# Fitting a nanobody to a helix-turn-helix protein

The target is a helix-turn-helix domain-containing protein from Bacilli, possibly just one domain of it. The binding site spans a helix near the start of the chain, a helical stretch near the end, and the adjoining loops.

Target sequence: MIGTHIRDLRSARQMSQDELGKLVNIDQTLISRVERNHRKVTVDELPKFAKALGVSTEDLLNGEKVSR

Starting nanobody: QVQLVETGGGLVQAGGSLRLSCAASGRTSDIQIMAWFRQAPGTEREFVALIFESGNTLYADSVKGRFVISRDNDKNMAYLQMNSLKSEDTAIYYCGARLRGSGPIYPLSPEGYYWGQGTQVTVSS

Co-folded model of the target and the binder:
């Protein structure tokens, strides 16, 4: 699941949800929902998460299809 | 506080396969990430693959589609299945473990990992 992958990568870098939110221009409370898979990551948001976490979009998807 | 022991290295022909194993002991309940890095003579230790305790994985571009990392949390083991080996894969392969709270260190960096002694993989052409 993309949300747990985002959480794993963020946590490993000891980055806060607020810090990630600033990098991807998404409010911290919505980051929390993304990480719990309660909010989908859009095709426009995916590259921002990948850049913020230092990985490719392919790495982040781990075989999942992109949501529009 | 974590000890790591690699096994499974050896000599193999190009196109062949090897499976590396890594046994962790010590503070194994605190392990967040298990990883494989490799180092050829005269180079820096480079990232190969990692696996989180959740099962999420990352791979270096050079090994995607050929290598598979897996983990047995009950046995504190990590494995690296290496297929379609190339001469460029020749290196010492190191198993690494990173504990929760190791600092704000990028997980694809070799910093912050406990290391095993390494196992030699040699791919002949």
């Amino acid at each position: 699941m993309i949300g747990t992958h985002i959480r794993d990568l963020r946590s490993a870098r000891q980055m806060s949800q607020d810090e990630l939110g600033k990098l991807v221009n998404i409010d911290q409370t919505l980051i929390s929902r993304v990480e719990r898979n309660h909010r989908k990551v859009t095709v426009d948001e995916l590259p921002k998460f990948a850049k913020a976490l230092g990985v490719s979009t392919e790495d982040l998807l781990n075989g999942e299809k992109v949501s529009r | 506080q974590v000890q790591l022991v690699e096994t499974g290295g050896g000599l193999v022909q190009a196109g062949g396969s090897l499976r590396l194993s890594c046994a962790a002991s010590g503070r194994t309940s605190d392990i967040q990430i298990m990883a494989w890095f490799r180092q050829a003579p005269g180079t820096e230790r480079e990232f190969v693959a990692l696996i989180f305790e959740s099962g999420n994985t990352l791979y270096a571009d050079s090994v995607k589609g050929r290598f598979v990392i897996s983990r047995d949390n009950d046995k504190n083991m990590a494995y690296l299945q290496m297929n379609s080996l190339k001469s460029e894969d020749t290196a010492i392969y190191y198993c690494g473990a990173r504990l929760r709270g190791s600092g704000p260190i990028y997980p694809l960096s070799p910093e912050g990992y406990y290391w095993g002694q390494g196992t030699q993989v040699t791919v002949s052409s």

Nothing here has been measured in a laboratory: the structures and all effects on binding are computer predictions. Residues are numbered sequentially along each chain, without an antibody numbering scheme. Every substitution is in the binder, and each mutant is built from and compared with the current lead, initially the starting nanobody.

## CDR3 and the target's loops

In CDR3, Gly103 grazes the target's Ala12 and Gln14, while Tyr106 rests on the target's Gly54 and hydrogen-bonds to its backbone. True or false: G103N/Y106D changes predicted binding very little? True, and the lead stays. Asn103 only brushes Gln14, but Asp106 forms a salt bridge with the target's Arg13, and hydrogen bonds appear to its Ser11 and Gln14. These gains may offset the lost Gly54 contacts.

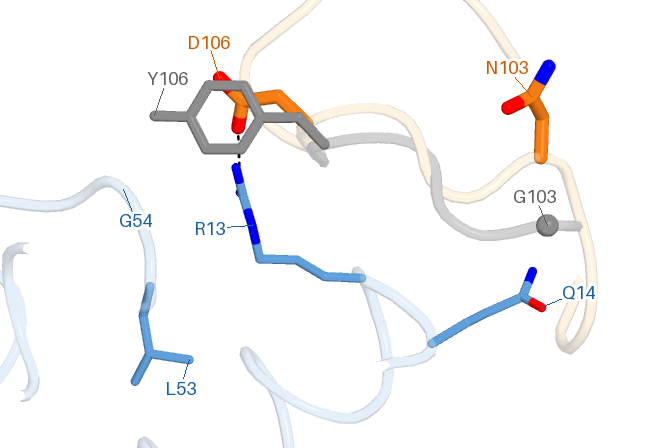
G103N/Y106D near the target's Arg13, Gln14 and Gly54, with old side chains gray, new ones orange and target residues blue. Each close-up shows one of several predicted models, with close polar atoms joined by dashes; some don't hold up in repeat predictions, and the text doesn't count them.

## The helical face under CDR2

Phe52 in CDR2 lies against the target's Asp8 and Leu9, and Gly101 in CDR3 skims its Gln14. Is F52N/G101H predicted to be the better binder? No, it is predicted to be far worse, with no dependable bound arrangement. A small polar asparagine probably covers Leu9 poorly, although the histidine could also be responsible.

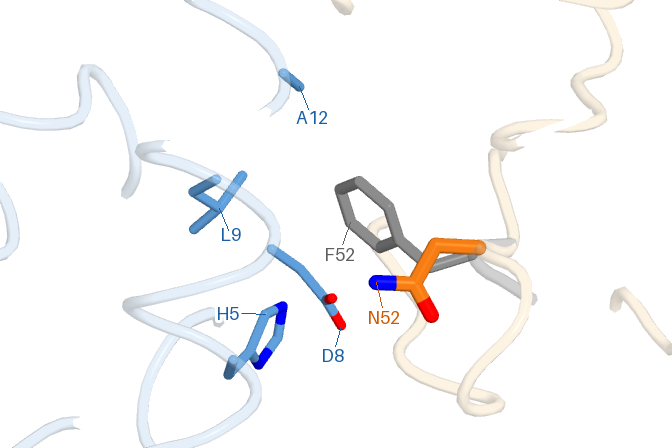
F52N laid onto the lead's pose, beside the target's Asp8, Leu9 and Ala12.

Gln32 in CDR1 sits against the target's Ala12, on the same helix that Phe52 covers. If the binder carried Q32R/F52Y, would predicted binding get stronger? No, it would weaken sharply, and its placement becomes uncertain. Tyrosine's hydroxyl may lack room, or arginine may be unwelcome near the target's positively charged Arg13.

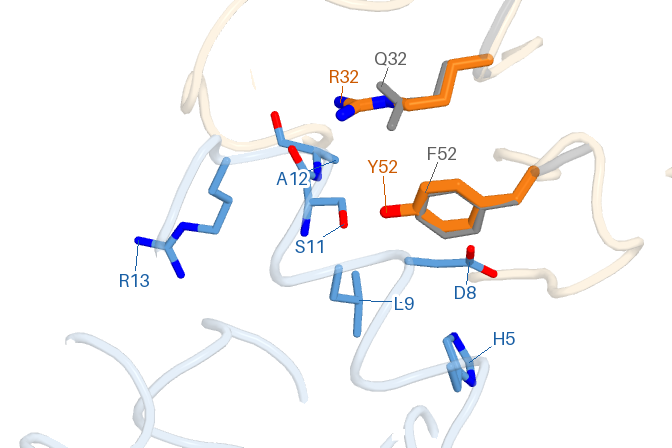
Q32R/F52Y laid onto the lead's pose, near the target's Asp8, Leu9, Ala12 and Arg13.

Leu58 in CDR2 nestles among the target's His5, Val55 and Asp59. True or false: L58R makes little difference to modelled binding? False; it deteriorates greatly, and no reliable complex emerges. A nearby aspartate might seem to invite arginine, but this lone substitution suggests that the partly nonpolar spot prefers a compact hydrophobic side chain.

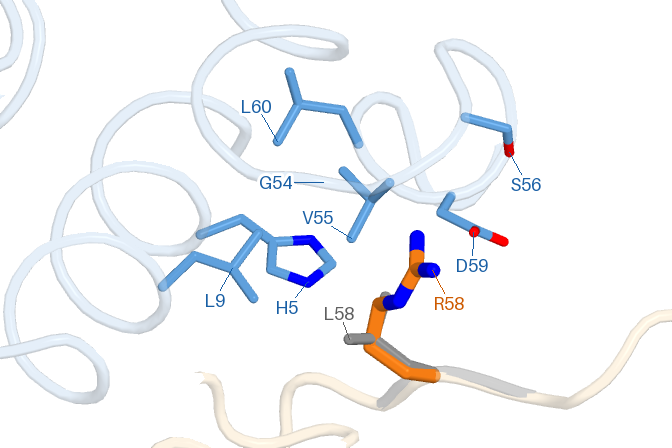
L58R laid onto the lead's pose, among the target's His5, Val55 and Asp59.

## Contacts across CDR2 and CDR3

In CDR3, Arg98 hydrogen-bonds to the backbone of the target's Ala12, and Pro107 leans on its Ala12 and Arg13. Is R98Q/P107L expected to bind better? No, worse, and its position on the target is unclear. Glutamine may fall short of that backbone, or the loop may miss proline's rigidity.

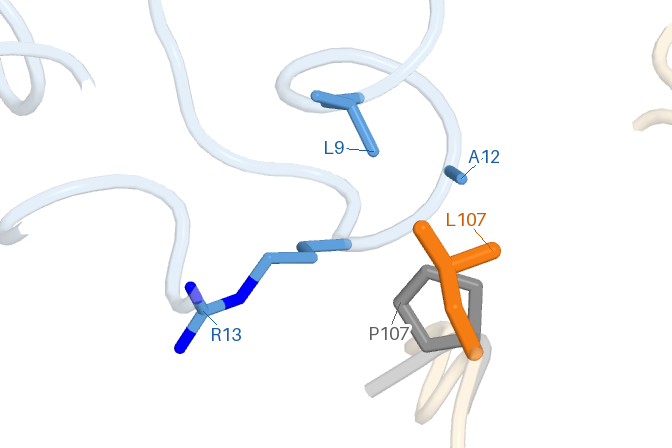
P107L laid onto the lead's pose, next to the target's Leu9, Ala12 and Arg13.

Consider again Leu58, beside the target's His5, Val55 and Asp59, and Gly103, at the fringe of its Ala12 and Gln14. Would L58Q/G103S strengthen predicted binding? No, it would weaken it, leaving no trustworthy pose. Glutamine is near leucine in size but polar, which fits a need for hydrophobicity at 58, though the serine may contribute.

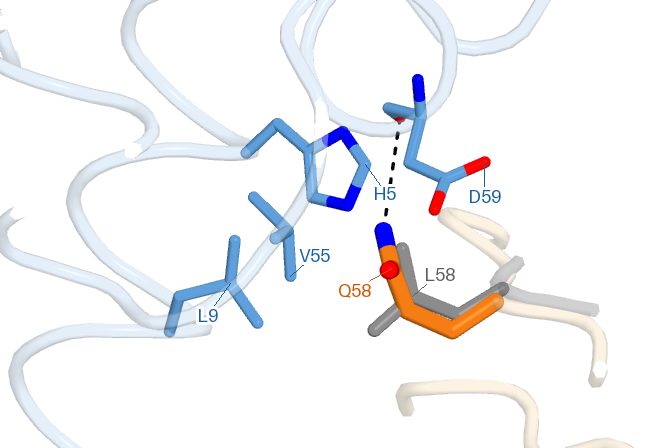
L58Q with the target's His5, Leu9, Val55 and Asp59.

F52L/R98K replaces the ring over the target's Asp8 and Leu9 and the arginine that reaches its Ala12 backbone. True or false: predicted binding hardly changes? False; it deteriorates, and the complex becomes uncertain. Both substitutions look conservative, yet leucine lacks the ring's broad face and lysine lacks arginine's spread of hydrogen-bond donors. Either could matter.

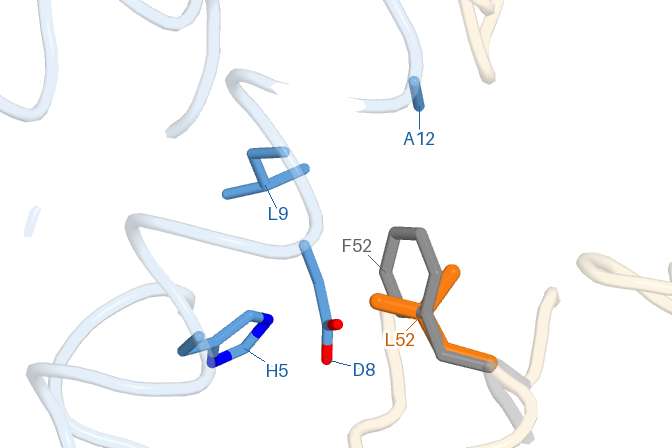
F52L laid onto the lead's pose, beside the target's Asp8, Leu9 and Ala12.

Asn56 in CDR2 contacts the target's His5 and hydrogen-bonds to its Asp8, while Gly101 just reaches its Gln14. Is N56D/G101E the better binder in the model? No, it is much worse, with no credible docking. Aspartate would put a negative charge beside Asp8, a plausible source of repulsion, but the loss of glycine's flexibility cannot be ruled out.

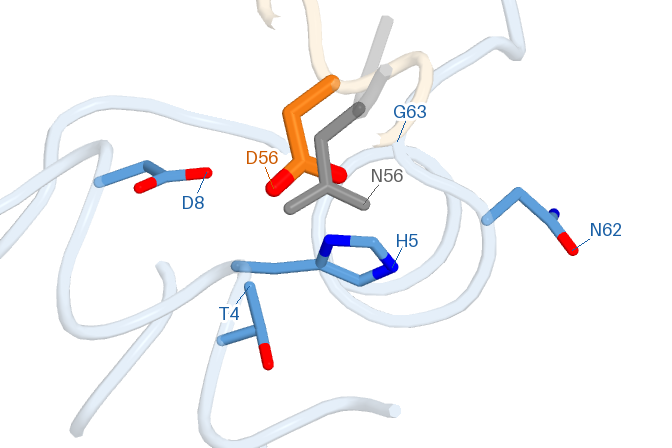
N56D with the target's Thr4, His5, Asp8 and Asn62.

Pro104 in CDR3 rests against the target's Gln14. If the binder carried P104G, would computed binding get stronger? No, it would stay about the same, so the lead is unchanged. Glycine only grazes the target's Ala12, Arg13 and Gln14. The binder's Pro107 loses its hold on Ala12, while its Gly101 gains a backbone hydrogen bond to Gln14. The proline ring at 104 seems dispensable.

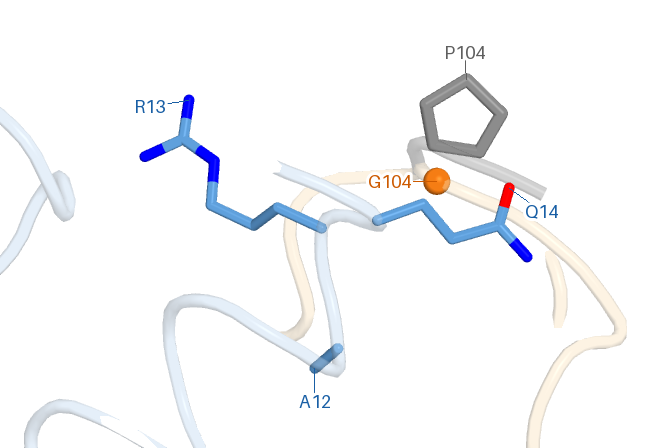
P104G near the target's Ala12, Arg13 and Gln14.

F52M/P104Q alters both the cover over the target's Asp8 and Leu9 and the contact with its Gln14. True or false: expected binding is much the same? False; it falls steeply, and the binder cannot be placed reliably. Flexible methionine may be a poor stand-in for a flat ring, or glutamine may be too bulky at 104.

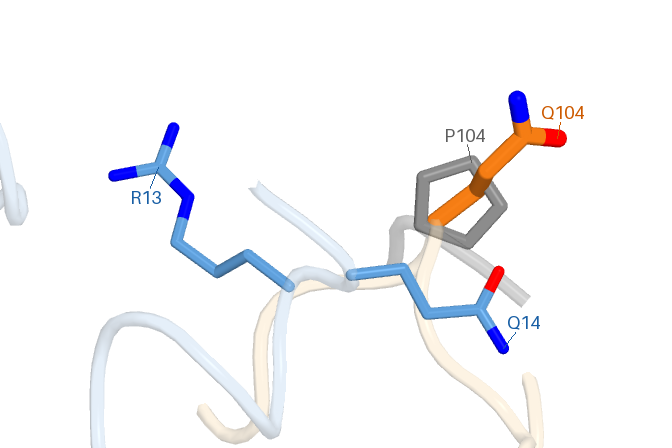
P104Q laid onto the lead's pose, by the target's Arg13 and Gln14.

## The edges of the interface

Thr57 in CDR2 lightly touches the target's His5 and Asn62, and Arg100 in CDR3 has no consistent partner on the target. Is T57Y/R100Y predicted to bind better? Yes, and it becomes the current lead. Tyr57 settles against Asn62, while Tyr100 still makes no lasting contact. The binder's Gln32 and Gly101 gain hydrogen bonds to the target's Ser11 and Gln14, respectively. The larger surface at 57 is a plausible reason, but neither substitution is tested alone.

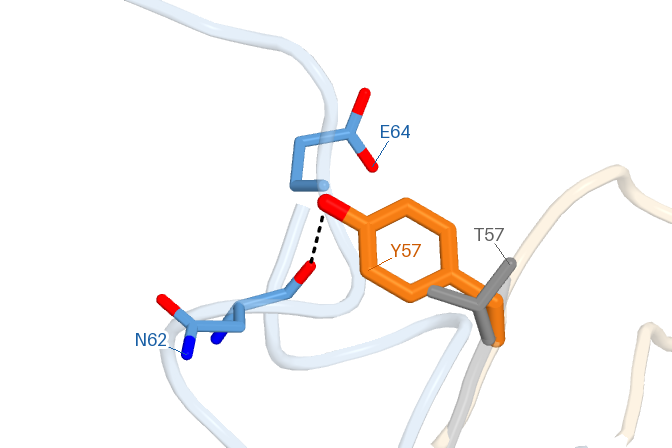
T57Y beside the target's Asn62 and Glu64.

In this lead, Phe52 still covers the target's Asp8 and Leu9, and the binder's Tyr59 brushes the target's Asp59. Would F52L/Y59G strengthen modelled binding? No, it would weaken it greatly, with no convincing bound structure. Besides shrinking the side chain at 52, this mutant removes a tyrosine that may support CDR2 itself.

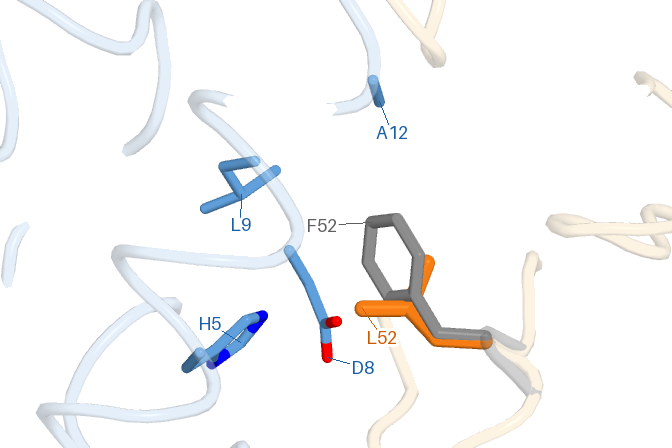
F52L laid onto the lead's pose, near the target's His5, Asp8 and Leu9.

Gly103 skims the target's Ala12, Arg13 and Gln14, and Tyr106 keeps its packing and hydrogen bond at the target's Gly54. True or false: G103Q/Y106E leaves predicted binding nearly unchanged? False; it deteriorates. Gln103 makes only glancing contacts, and Glu106 grazes Arg13 without the salt bridge that aspartate made. Hydrogen bonds appear to the target's Asp8 and Gln14, but CDR2 loses contacts with its Thr4 and His5. This time the loss at Gly54 seems inadequately repaid.

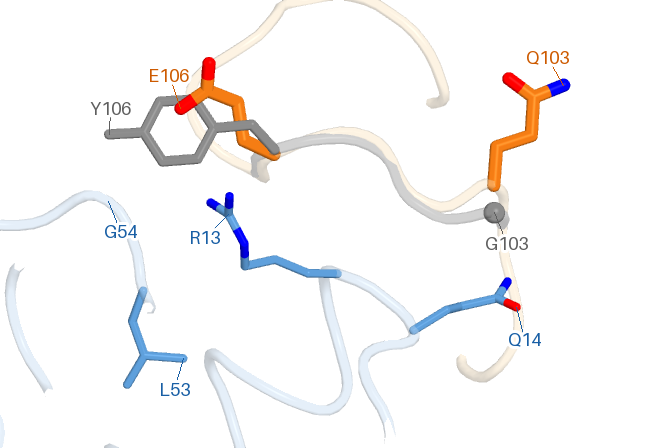
G103Q/Y106E near the target's Arg13, Gln14 and Gly54.

Pro104 now makes only light contact with the target's Arg13 and Gln14. Is P104L expected to be the better binder? No, far worse. Leucine does press against Gln14, while the binder's framework Lys64 loses a salt bridge with the target's Glu58. These contacts do not readily explain so large a drop. Since glycine was tolerated in the earlier lead, extra bulk may disturb the loop.

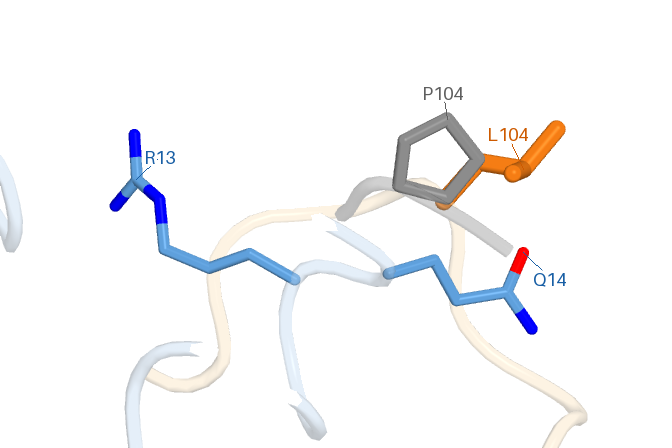
P104L beside the target's Arg13 and Gln14.

## CDR2 and the target's helices

Phe52 lies on the target's Asp8 and Leu9, with Pro107 on its Ala12. If the binder carried F52Y/P107G, would predicted binding improve? No, it would weaken sharply, and the pose becomes doubtful. The added hydroxyl is again a suspect, but so is the flexibility that glycine brings to CDR3.

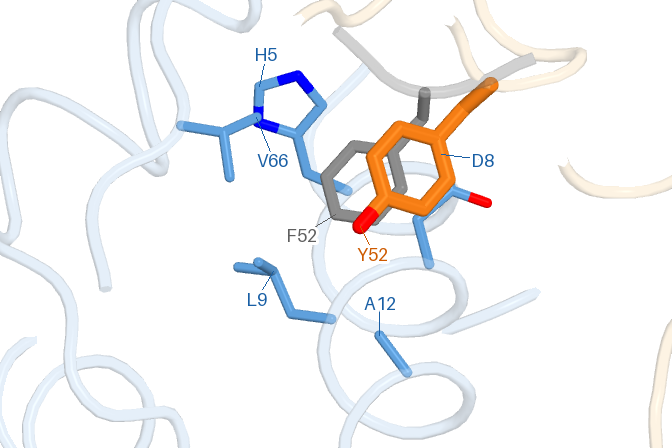
F52Y with the target's His5, Asp8, Leu9 and Ala12.

Leu58 now contacts the target's His5 and Asp59, while Pro104 grazes its Arg13 and Gln14. True or false: L58R/P104Y has little effect on computed binding? False; binding deteriorates greatly, with no reliable placement. Arginine at 58 was already damaging alone, and tyrosine adds bulk where leucine fared badly.

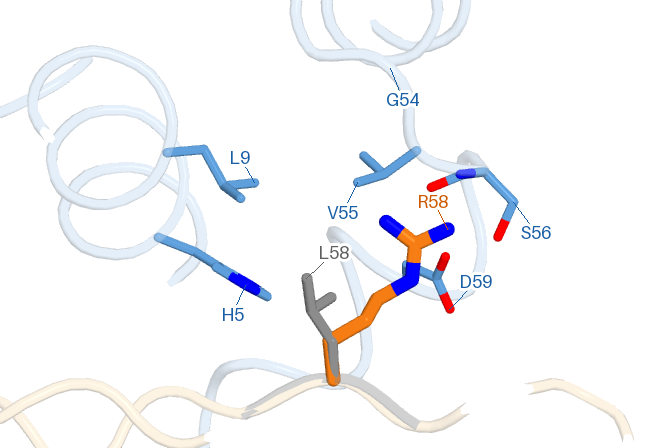
L58R laid onto the lead's pose, near the target's His5, Val55 and Asp59.

L58G/S102A strips away the side chain touching the target's His5 and Asp59 and trims a CDR3 serine that brushes its Gln14. Is it predicted to bind better? No, far worse, and no dependable complex forms in the model. Glycine probably leaves a gap, consistent with the other losses at 58, though the alanine's share is unknown.

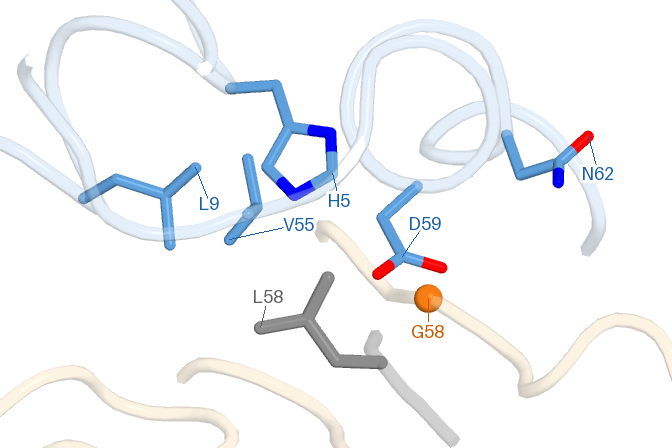
L58G with the target's His5, Val55 and Asp59.

Asn56 hydrogen-bonds to the target's Thr4 and Asp8 and lies against its His5. Would N56F strengthen predicted binding? Yes, greatly, and this mutant becomes the current lead. The ring fits against the target's His5, Leu9, Asp59, Leu60 and Asn62. The binder's Phe52 now reaches the target's Ala12, and Tyr57 gains packing and a hydrogen bond to the backbone of the target's Gly63. Filling a partly hydrophobic hollow between the helices apparently outweighs losing asparagine's hydrogen bonds, Leu58's contact with His5, and Lys64's salt bridge to the target's Glu58.

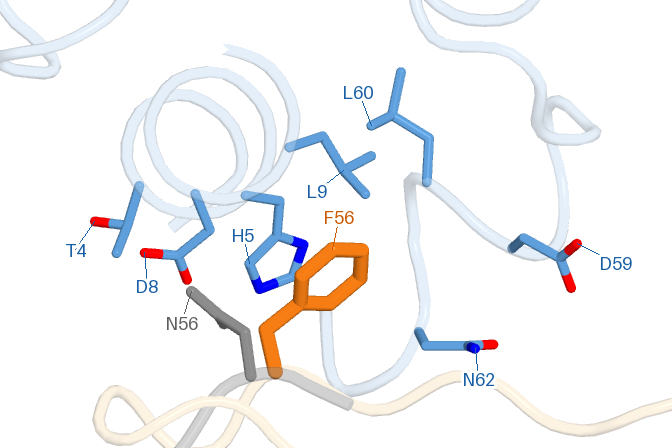
N56F among the target's His5, Leu9, Asp59, Leu60 and Asn62.

## CDR3 beside the target's Gly54

Ile105 grazes the target's Ala12 and Arg13. Tyr106 rests on the target's Arg13 and Gly54 and hydrogen-bonds to the Gly54 backbone. True or false: I105Y/Y106F changes predicted binding very little? False; it improves, and both substitutions are kept. Tyr105 remains peripheral, and Phe106 retains only the packing on Gly54. The binder's Leu58, Arg98 and Pro107 lose contacts with the target's Val55, Ala12 and Arg13, respectively. The contacts do not explain the gain, and neither substitution can claim it alone.

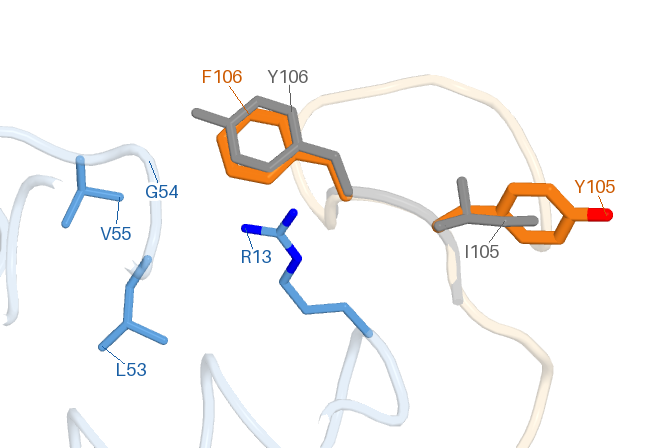
I105Y/Y106F near the target's Arg13, Leu53, Gly54 and Val55.

## What the target wants

The best design overall carries N56F/T57Y/R100Y/I105Y/Y106F. It is predicted to bind far better than the starting nanobody, and its interface is modelled with confidence.

Final sequence: QVQLVETGGGLVQAGGSLRLSCAASGRTSDIQIMAWFRQAPGTEREFVALIFESGFYLYADSVKGRFVISRDNDKNMAYLQMNSLKSEDTAIYYCGARLYGSGPYFPLSPEGYYWGQGTQVTVSS

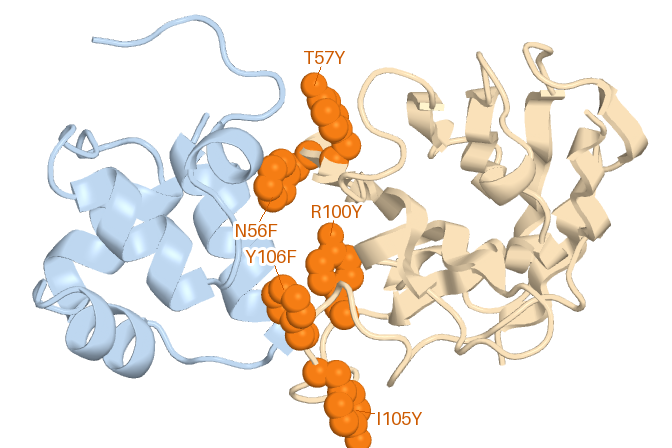
The whole final complex, with the target pale blue, the binder pale orange and side chains that differ from the start as orange spheres.

The predictions favor an aromatic core in CDR2. Phe56 has the clearest support, bridging the target's His5 and Leu9 on one side and Leu60 and Asn62 on the other. Phe52 covers the target's Asp8, Leu9 and Ala12; every mutant replacing it fares worse, though always with a second substitution. Tyr57 extends the interface to the target's Asn62 and Gly63, and position 58 appears to need a hydrophobic side chain such as leucine.

Polar contacts surround this core. The binder's Gln32, Ser54 and Gly101 backbone hydrogen-bond to the target's Ser11, Asp8 and Gln14, respectively, and its Lys64 pairs with the target's Asp59. At 106, the favored design keeps a ring on the target's Gly54 and does without the hydroxyl.

Above all, the predictions argue against arginine at 58 and leucine at 104, where proline or glycine serves. Less certainly, they favor avoiding glutamine or glycine at 58, a negative charge at 56, and any replacement of Phe52 or Pro107.